# Fitting a minibinder to sulfopyruvate decarboxylase

The surface this binder covers is a largely helical, hydrophobic patch with a polar rim of loop, strand and helix residues. It belongs to the alpha subunit of sulfopyruvate decarboxylase from Streptomyces.

Target sequence: MTDIASVLTTWCPDLCVATPCGVLAPLLGRLQEHHSGFRYVHREDNAVALAVGTALAGGRGAVLMQNSGFGQSVNVLASLVEPFDVPLGLVVSMRGTGVDGTRENRGMGRVTIPVLEHLGLPWRMLGGDDQHSAVTWFETMLADRAGPAVLLVPPESFGWSAAQ

Starting binder, 82 residues: MKIELEKIPLKEDRKVIEVTIEDDDGNYFVGPVAKLPDGRIKLVLGAESPNGKPEIIDISEVSDDEELKKAIKEVNELFKER

This is the structural model for those sequences.
């Protein structure tokens, strides 16, 4: 959590926008307190358009959303982000996976990674004990403006639990 | 066609301004206007775009639409005010 907030504050200073998400809530709260460019927006696909505009202007931006919002954003990601290799950060919570048994989220839980693969968007999953952490990869992509970078966040990453 | 501008300060230099466009049929199109380092001005339309198709539109040049001409002039002035 703290590492992700620091990465976004350092490498995406020009834009950091989110839609509300319970899984990401501790991270969003930290960004709201410490990232001067952080704000909530109403639609995930418009948030992606803001990040594209920021990149065109030479700036650095990121968008945070639930994977249902990623699903809503497929059109803008396929049309404007991947084809032009737009440098932006995307943080997506993985509702409907792992400890999240919520029925209405299971569909996006199953399809988020396959859709990312079919779109050709590079991604890494937060967590695990590997030597090349997803956060390190995400930071490098953002620092280098290497293209779009997607960080996936499992439901349990920040202590989220389903009601029950 | 009506074009409304909303300054959303993403950074001190105000390189990006969110624009709302209402066409004659009452449809709304919302997206950022970005000034590129080479001076070109582009409108990024995401989900709220004509036909639902995301696109990037160069609006640096004057068109024959009077409301668009006015809005482009206003956008250019907003970018110069910093």
């Amino acid at each position: 959590m703290t590492d992700i907030a620091s990465v976004l504050t350092t490498w995406c200073p020009d834009l950091c926008v989110a839609t509300p998400c319970g899984v990401l809530a501790p991270l969003l709260g930290r960004l709201q307190e410490h990232h001067s460019g952080f704000r909530y927006v109403h639609r995930e696909d418009n948030a992606v358009a803001l990040a594209v505009g920021t990149a065109l202007a030479g700036g650095r931006g990121a968008v945070l959303m639930q994977n249902s919002g990623f699903g809503q954003s497929v059109n803008v990601l396929a049309s404007l982000v991947e084809p032009f290799d737009v440098p932006l950060g995307l943080v997506v919570s993985m509702r409907g996976t792992g400890v999240d048994g919520t029925r209405e989220n299971r569909g996006m839980g199953r399809v988020t990674i396959p859709v990312l693969e079919h779109l050709g968007l590079p991604w890494r999953m937060l967590g695990g004990d590997d030597q090349h952490s997803a956060v390190t990869w995400f930071e490098t992509m953002l620092a280098d403006r290497a293209g779009p970078a997607v960080l996936l966040v499992p439901p349990e990453s920040f202590g989220w639990s389903a009601a029950q | 066609m009506k074009i409304e501008l909303e300054k959303i300060p993403l950074k001190e230099d105000r390189k990006v301004i969110e624009v709302t466009i209402e066409d004659d049929d009452g449809n709304y199109f919302v997206g950022p206007v970005a000034k590129l380092p080479d001076g070109r001005i582009k409108l990024v339309l995401g989900a709220e775009s004509p036909n639902g198709k995301p696109e990037i539109i160069d609006i640096s040049e004057v068109s024959d639409d009077e409301e668009l001409k006015k809005a482009i002039k206003e956008v250019n002035e907003l970018f110069k005010e910093r």

All structures and binding outcomes here are computed, and none has been tested experimentally. Each step edits the parent sequence, meaning the best binder so far. Residues are the binder's unless marked as the target's.

## Step 1: A47G

Is A47G harmful or helpful?

Result: Very helpful, the prediction says. The starting binder has no reliable placement, whereas this variant settles with loop residue G47 grazing target R43 and D45. Glycine may relieve crowding or allow a turn that alanine resists. A47G carries forward.

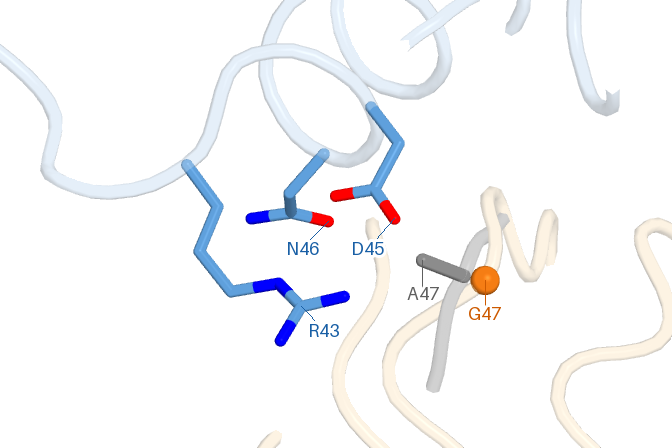
A47G beside target R43, D45 and N46, with the old side chain gray, the new orange and target residues blue. Dashes in these pictures mark polar contacts in a single prediction; the discussion ignores those that don't recur across predictions.

## Step 2: P54N

Does P54N improve on the parent sequence?

Result: No, predicted binding declines sharply. Loop residue P54 rests against target N75, V76, S79 and L80; with asparagine, no convincing complex forms. This parent may depend on proline's rigidity or nonpolar ring.

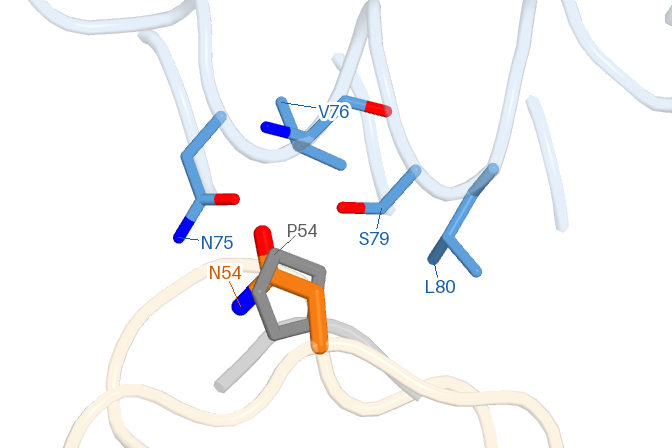
P54N near target N75, V76, S79 and L80.

## Step 3: P32V, S60V

Can we order P32V with S60V without losing binding?

Result: No, expect a steep drop. Strand residue P32 lies against target A49 and L50, while loop residue S60 makes no lasting contact. The variant cannot be placed reliably, and either edit could be responsible.

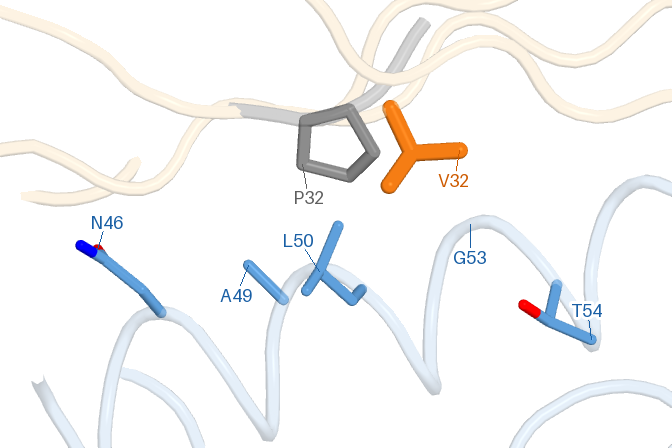
P32V near target N46, A49, L50, G53 and T54.

## Step 4: P9M, P37R, L45E, G52E

True or false: with P9M, P37R, L45E and G52E, binding stays about equal?

Result: False; modelled binding is far worse, with no settled pose. In the parent, P9 meets target R39, P37 meets target A57, and G52's backbone hydrogen-bonds to target N75. L45 brushes nonpolar target A49 and L80, plausibly poor company for glutamate, though no edit is isolated.

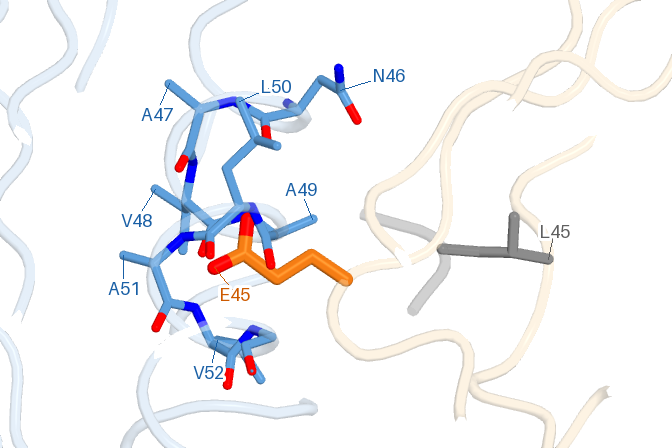
L45E laid onto the earlier design's pose, beside target N46 through G53.

## Step 5: V16I

Is the V16I variant stronger or weaker than the parent sequence?

Result: Much weaker, by prediction. Strand residue V16 sits against target G53, and isoleucine leaves the docking uncertain. Its extra carbon may be hard to accommodate in this particular parent.

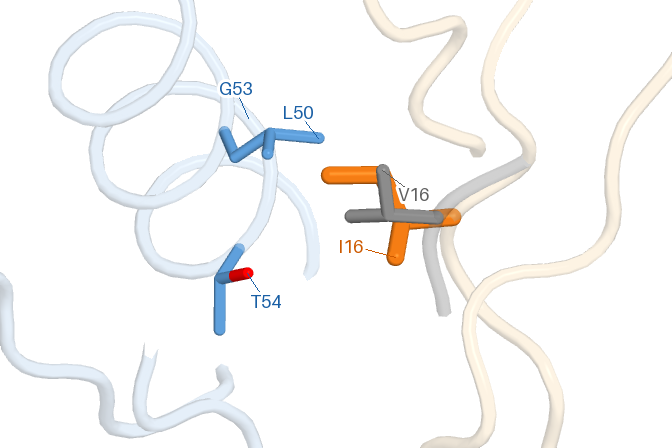
V16I near target L50, G53 and T54.

## Step 6: A34V, P54D

Would dropping the A34V, P54D variant mean missing a better binder?

Result: No, computed binding falls heavily, and no dependable pose remains. Valine could crowd target G53, where strand residue A34 fits, and aspartate brings charge toward target V76 and L80. Their effects cannot be separated.

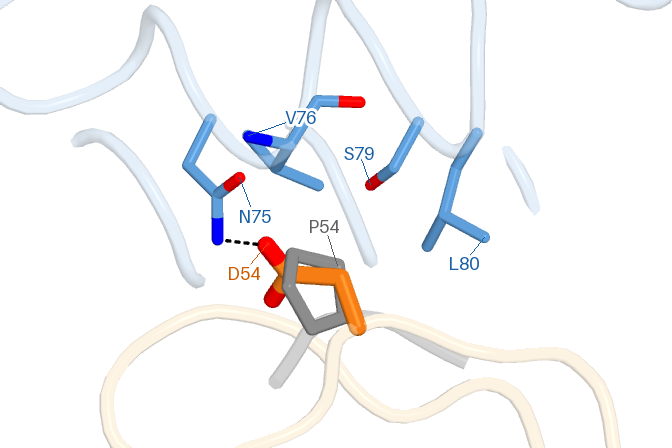
P54D near target N75, V76, S79 and L80.

## Step 7: P32V, E48N

Is P32V with E48N harmful or helpful?

Result: Helpful, as modelled. V32 keeps proline's contacts with target A49 and L50. Loop residue 48 gives up its salt bridge to target R43, only skimming target R43, D45 and N46.

Elsewhere, target D14 gains a hydrogen bond from K11's backbone and a salt bridge from R14, which also meets target A57, while V16 eases off target G53. The binder may be seating itself differently. Both edits carry forward, neither with sole credit.

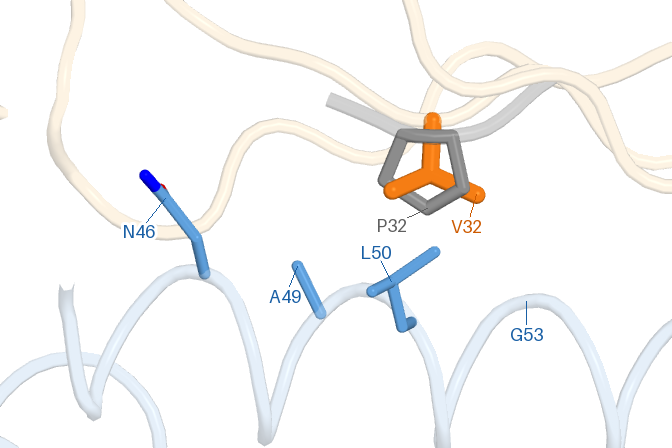
P32V near target N46, A49, L50 and G53.

## Step 8: E6Y, P9K, R14H, I56W

Do E6Y, P9K, R14H and I56W together improve binding?

Result: No, the prediction is far worse. W56 adds target V52, F84 and V86 to isoleucine's contacts. However, H14 loses arginine's salt bridge to target D14 and hydrogen bond to target G58, positions 6 and 9 lose light contacts, and L10 and K11 lose links to target D14. Losses along the rim may outweigh the added packing.

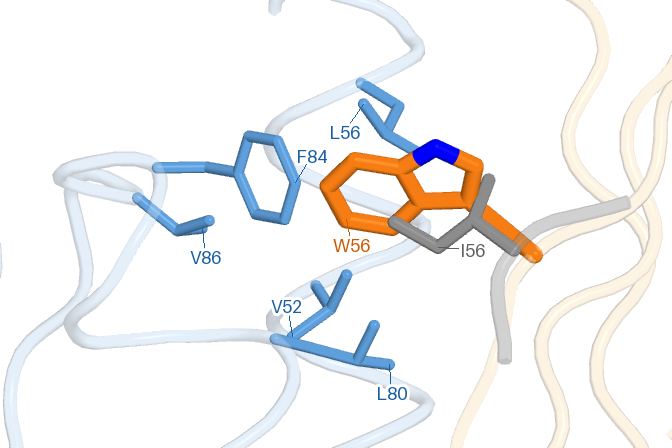
I56W near target V52, L56, L80, F84 and V86.

## Step 9: E6K, K35Q, G46Y, L78I

Can we safely order E6K, K35Q, G46Y and L78I together?

Result: No, binding is expected to plunge, with no clear docking. Loop residue G46 lies close to target D45, A49 and V76, where tyrosine may not fit, and K6 could repel target R39. K35 only grazes target A57, and helix residue L78 has no stable contact. The cause stays unresolved.

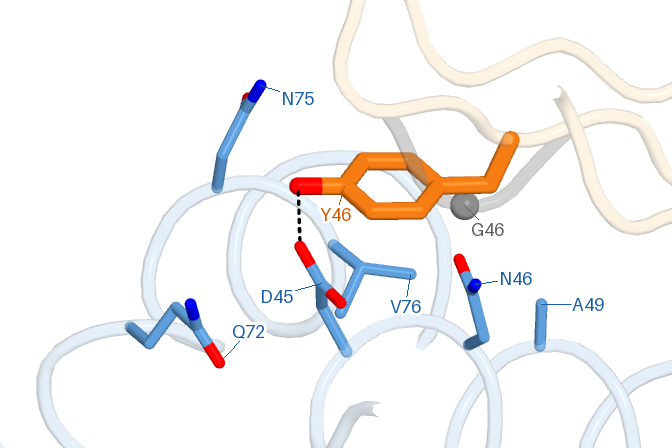
G46Y near target D45, N46, A49, Q72, N75 and V76.

## Step 10: V32I

True or false: the V32I variant and the parent sequence bind about equally?

Result: False; predicted binding is much worse. I32 still meets target A49 and L50, but R14 loses interactions with target D14, A57 and G58. The larger side chain may nudge the sheet out of position.

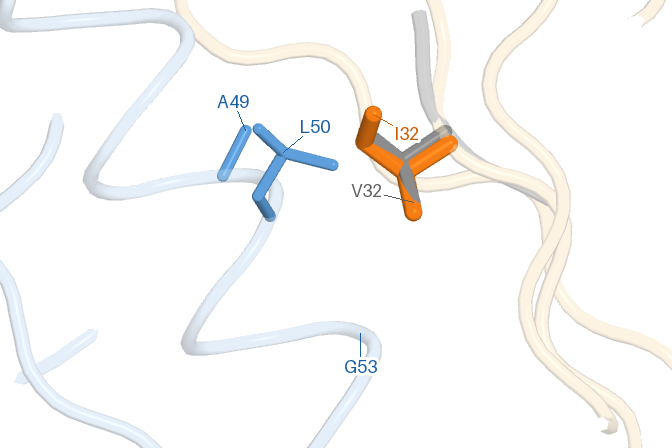
V32I near target A49, L50 and G53.

## Step 11: P54N

Does P54N make the current parent sequence stronger or weaker?

Result: Weaker, by computation. N54 hydrogen-bonds to target N75 and S79 and retains packing, but K11 loses its hold on target P13 and D14, and R14 loses its salt bridge. Local gains seem to carry a distant cost.

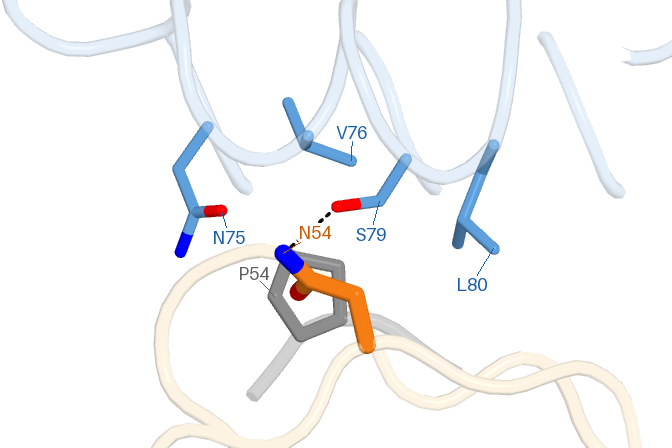
P54N beside target N75, V76, S79 and L80.

## Step 12: K11E, Y28K, F29Y, P54I

Would skipping the K11E, Y28K, F29Y, P54I variant cost us a better binder?

Result: No, modelled binding drops greatly and the pose becomes unreliable. E11 could repel target D14, and branched I54 may fit poorly against target V76 and L80. Y28 and F29 make no lasting contact, though editing them might disturb the sheet.

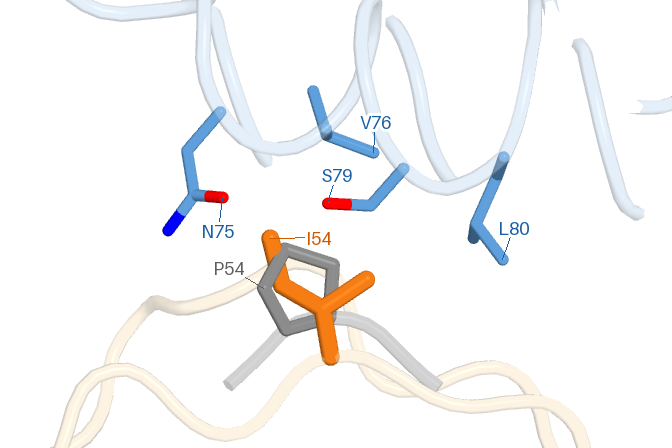
P54I near target N75, V76, S79 and L80.

## Step 13: S63K

Is S63K harmful or helpful?

Result: Harmful, the prediction says. Neither side chain at this loop position steadily touches the target. R14's salt bridge to target D14 disappears, but the contacts do not explain why.

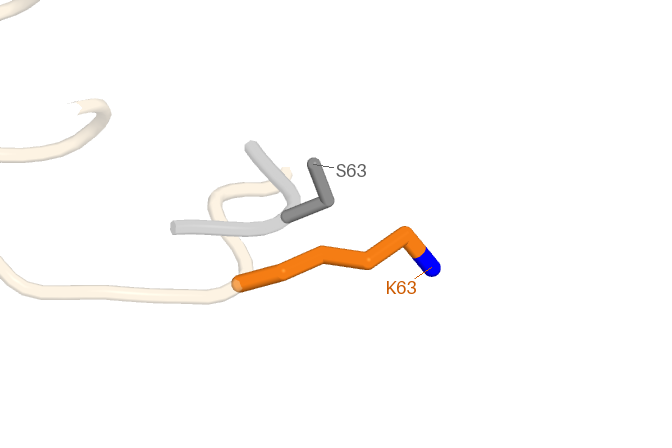
S63K, with no target residue close enough to draw.

## Step 14: K7V, V16I, R40E, P54N

Do K7V, V16I, R40E and P54N improve on the parent sequence?

Result: Yes, predicted binding improves. N54 hydrogen-bonds to target N75 while resting against target V76, S79 and L80. I16, like valine, only brushes the surface, and positions 7 and 40 make no steady contact. L10 gains target T54, and K11 gains packing with target D14 and a hydrogen bond to target S36, although R14 leaves target A57 and G59.

V16I and P54N each hurt alone in earlier parents, so their effects probably depend on the surrounding sequence. All four edits carry forward.

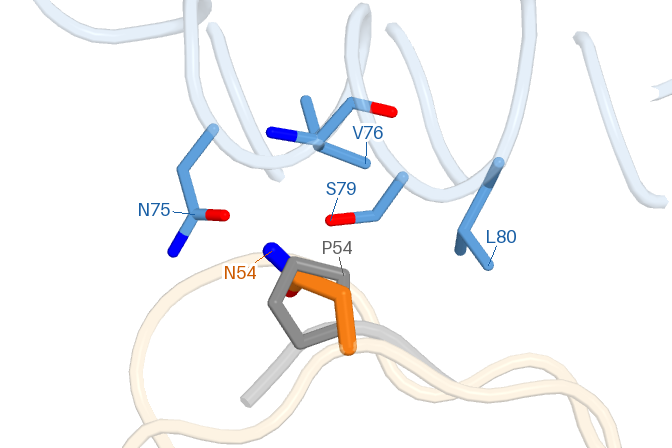
P54N with target N75, V76, S79 and L80.

## Step 15: L10H, K35L

Can we order L10H with K35L without worrying about binding?

Result: No, expect a large loss. H10 keeps target D14 but loses target T54, while position 35 stays peripheral. E18 replaces E6 in pairing with target R39, and G46 gains a backbone hydrogen bond to target N46, but I8's packing and K11's backbone bond go. Polar histidine may be a poor substitute for leucine here.

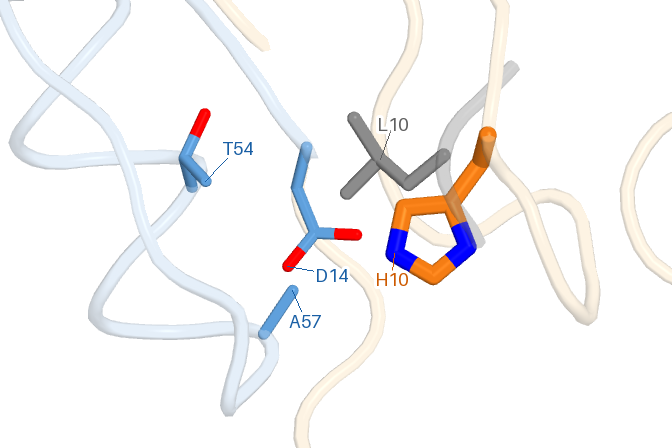
L10H near target D14, T54 and A57.

## Step 16: L10V, R14I

True or false: L10V with R14I leaves binding about equal?

Result: False; computed binding is far worse. Shorter V10 loses target T54 and scarcely reaches target D14. I14 touches target D14 and G59 but cannot make arginine's hydrogen bond to target G58. E6 and K11 lose their polar links, and D13 approaches the like-charged target D14. These changes probably outweigh N54's new bond to target S79.

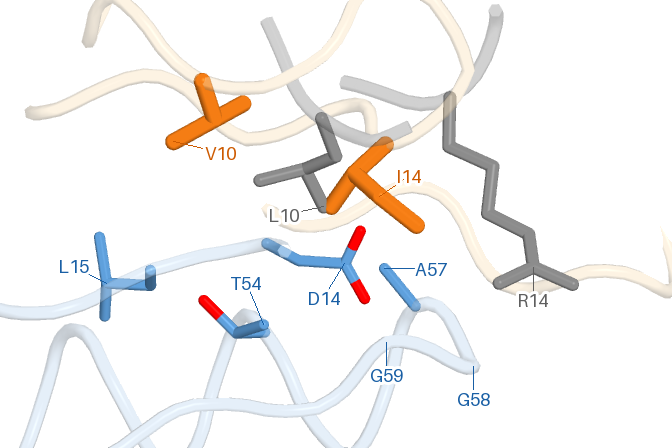
R14I and L10V near target D14, L15, T54, A57, G58 and G59.

## What this target wants

The best predicted binder comes from step 14 and ranks far above the start, carrying K7V, V16I, P32V, R40E, A47G, E48N and P54N.

Final sequence: MKIELEVIPLKEDRKIIEVTIEDDDGNYFVGVVAKLPDGEIKLVLGGNSPNGKNEIIDISEVSDDEELKKAIKEVNELFKER

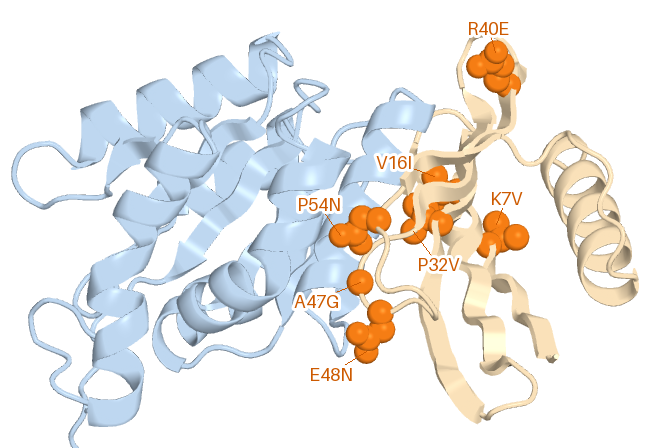
The final complex, target pale blue and binder pale orange, with side chains that differ from the start as orange spheres.

The predictions favor a sheet of modest nonpolar side chains. V30, V32, A34, L36, V44 and I56 cover target N46, A49, L50, V52, G53, L56 and L80. In the loops they favor glycine at 47, the one gain traced to a single edit. Asparagine at 48, against target R43, and at 54, bonding to target N75, is favored only alongside other edits.

Along the rim, they favor E6 pairing with target R39, I8 packing beside it, L10 reaching target T54, K11 bonding to target D14 and S36, and R14 bonding to the backbone of target G58.

They disfavor enlarging V32 to isoleucine. Less certainly, because the edits come in groups, they disfavor bulk at 34 or 46, acids at 11, 45, 52 or 54, and replacing L10 or R14. New local contacts can come with a worse prediction when the rim loses its own.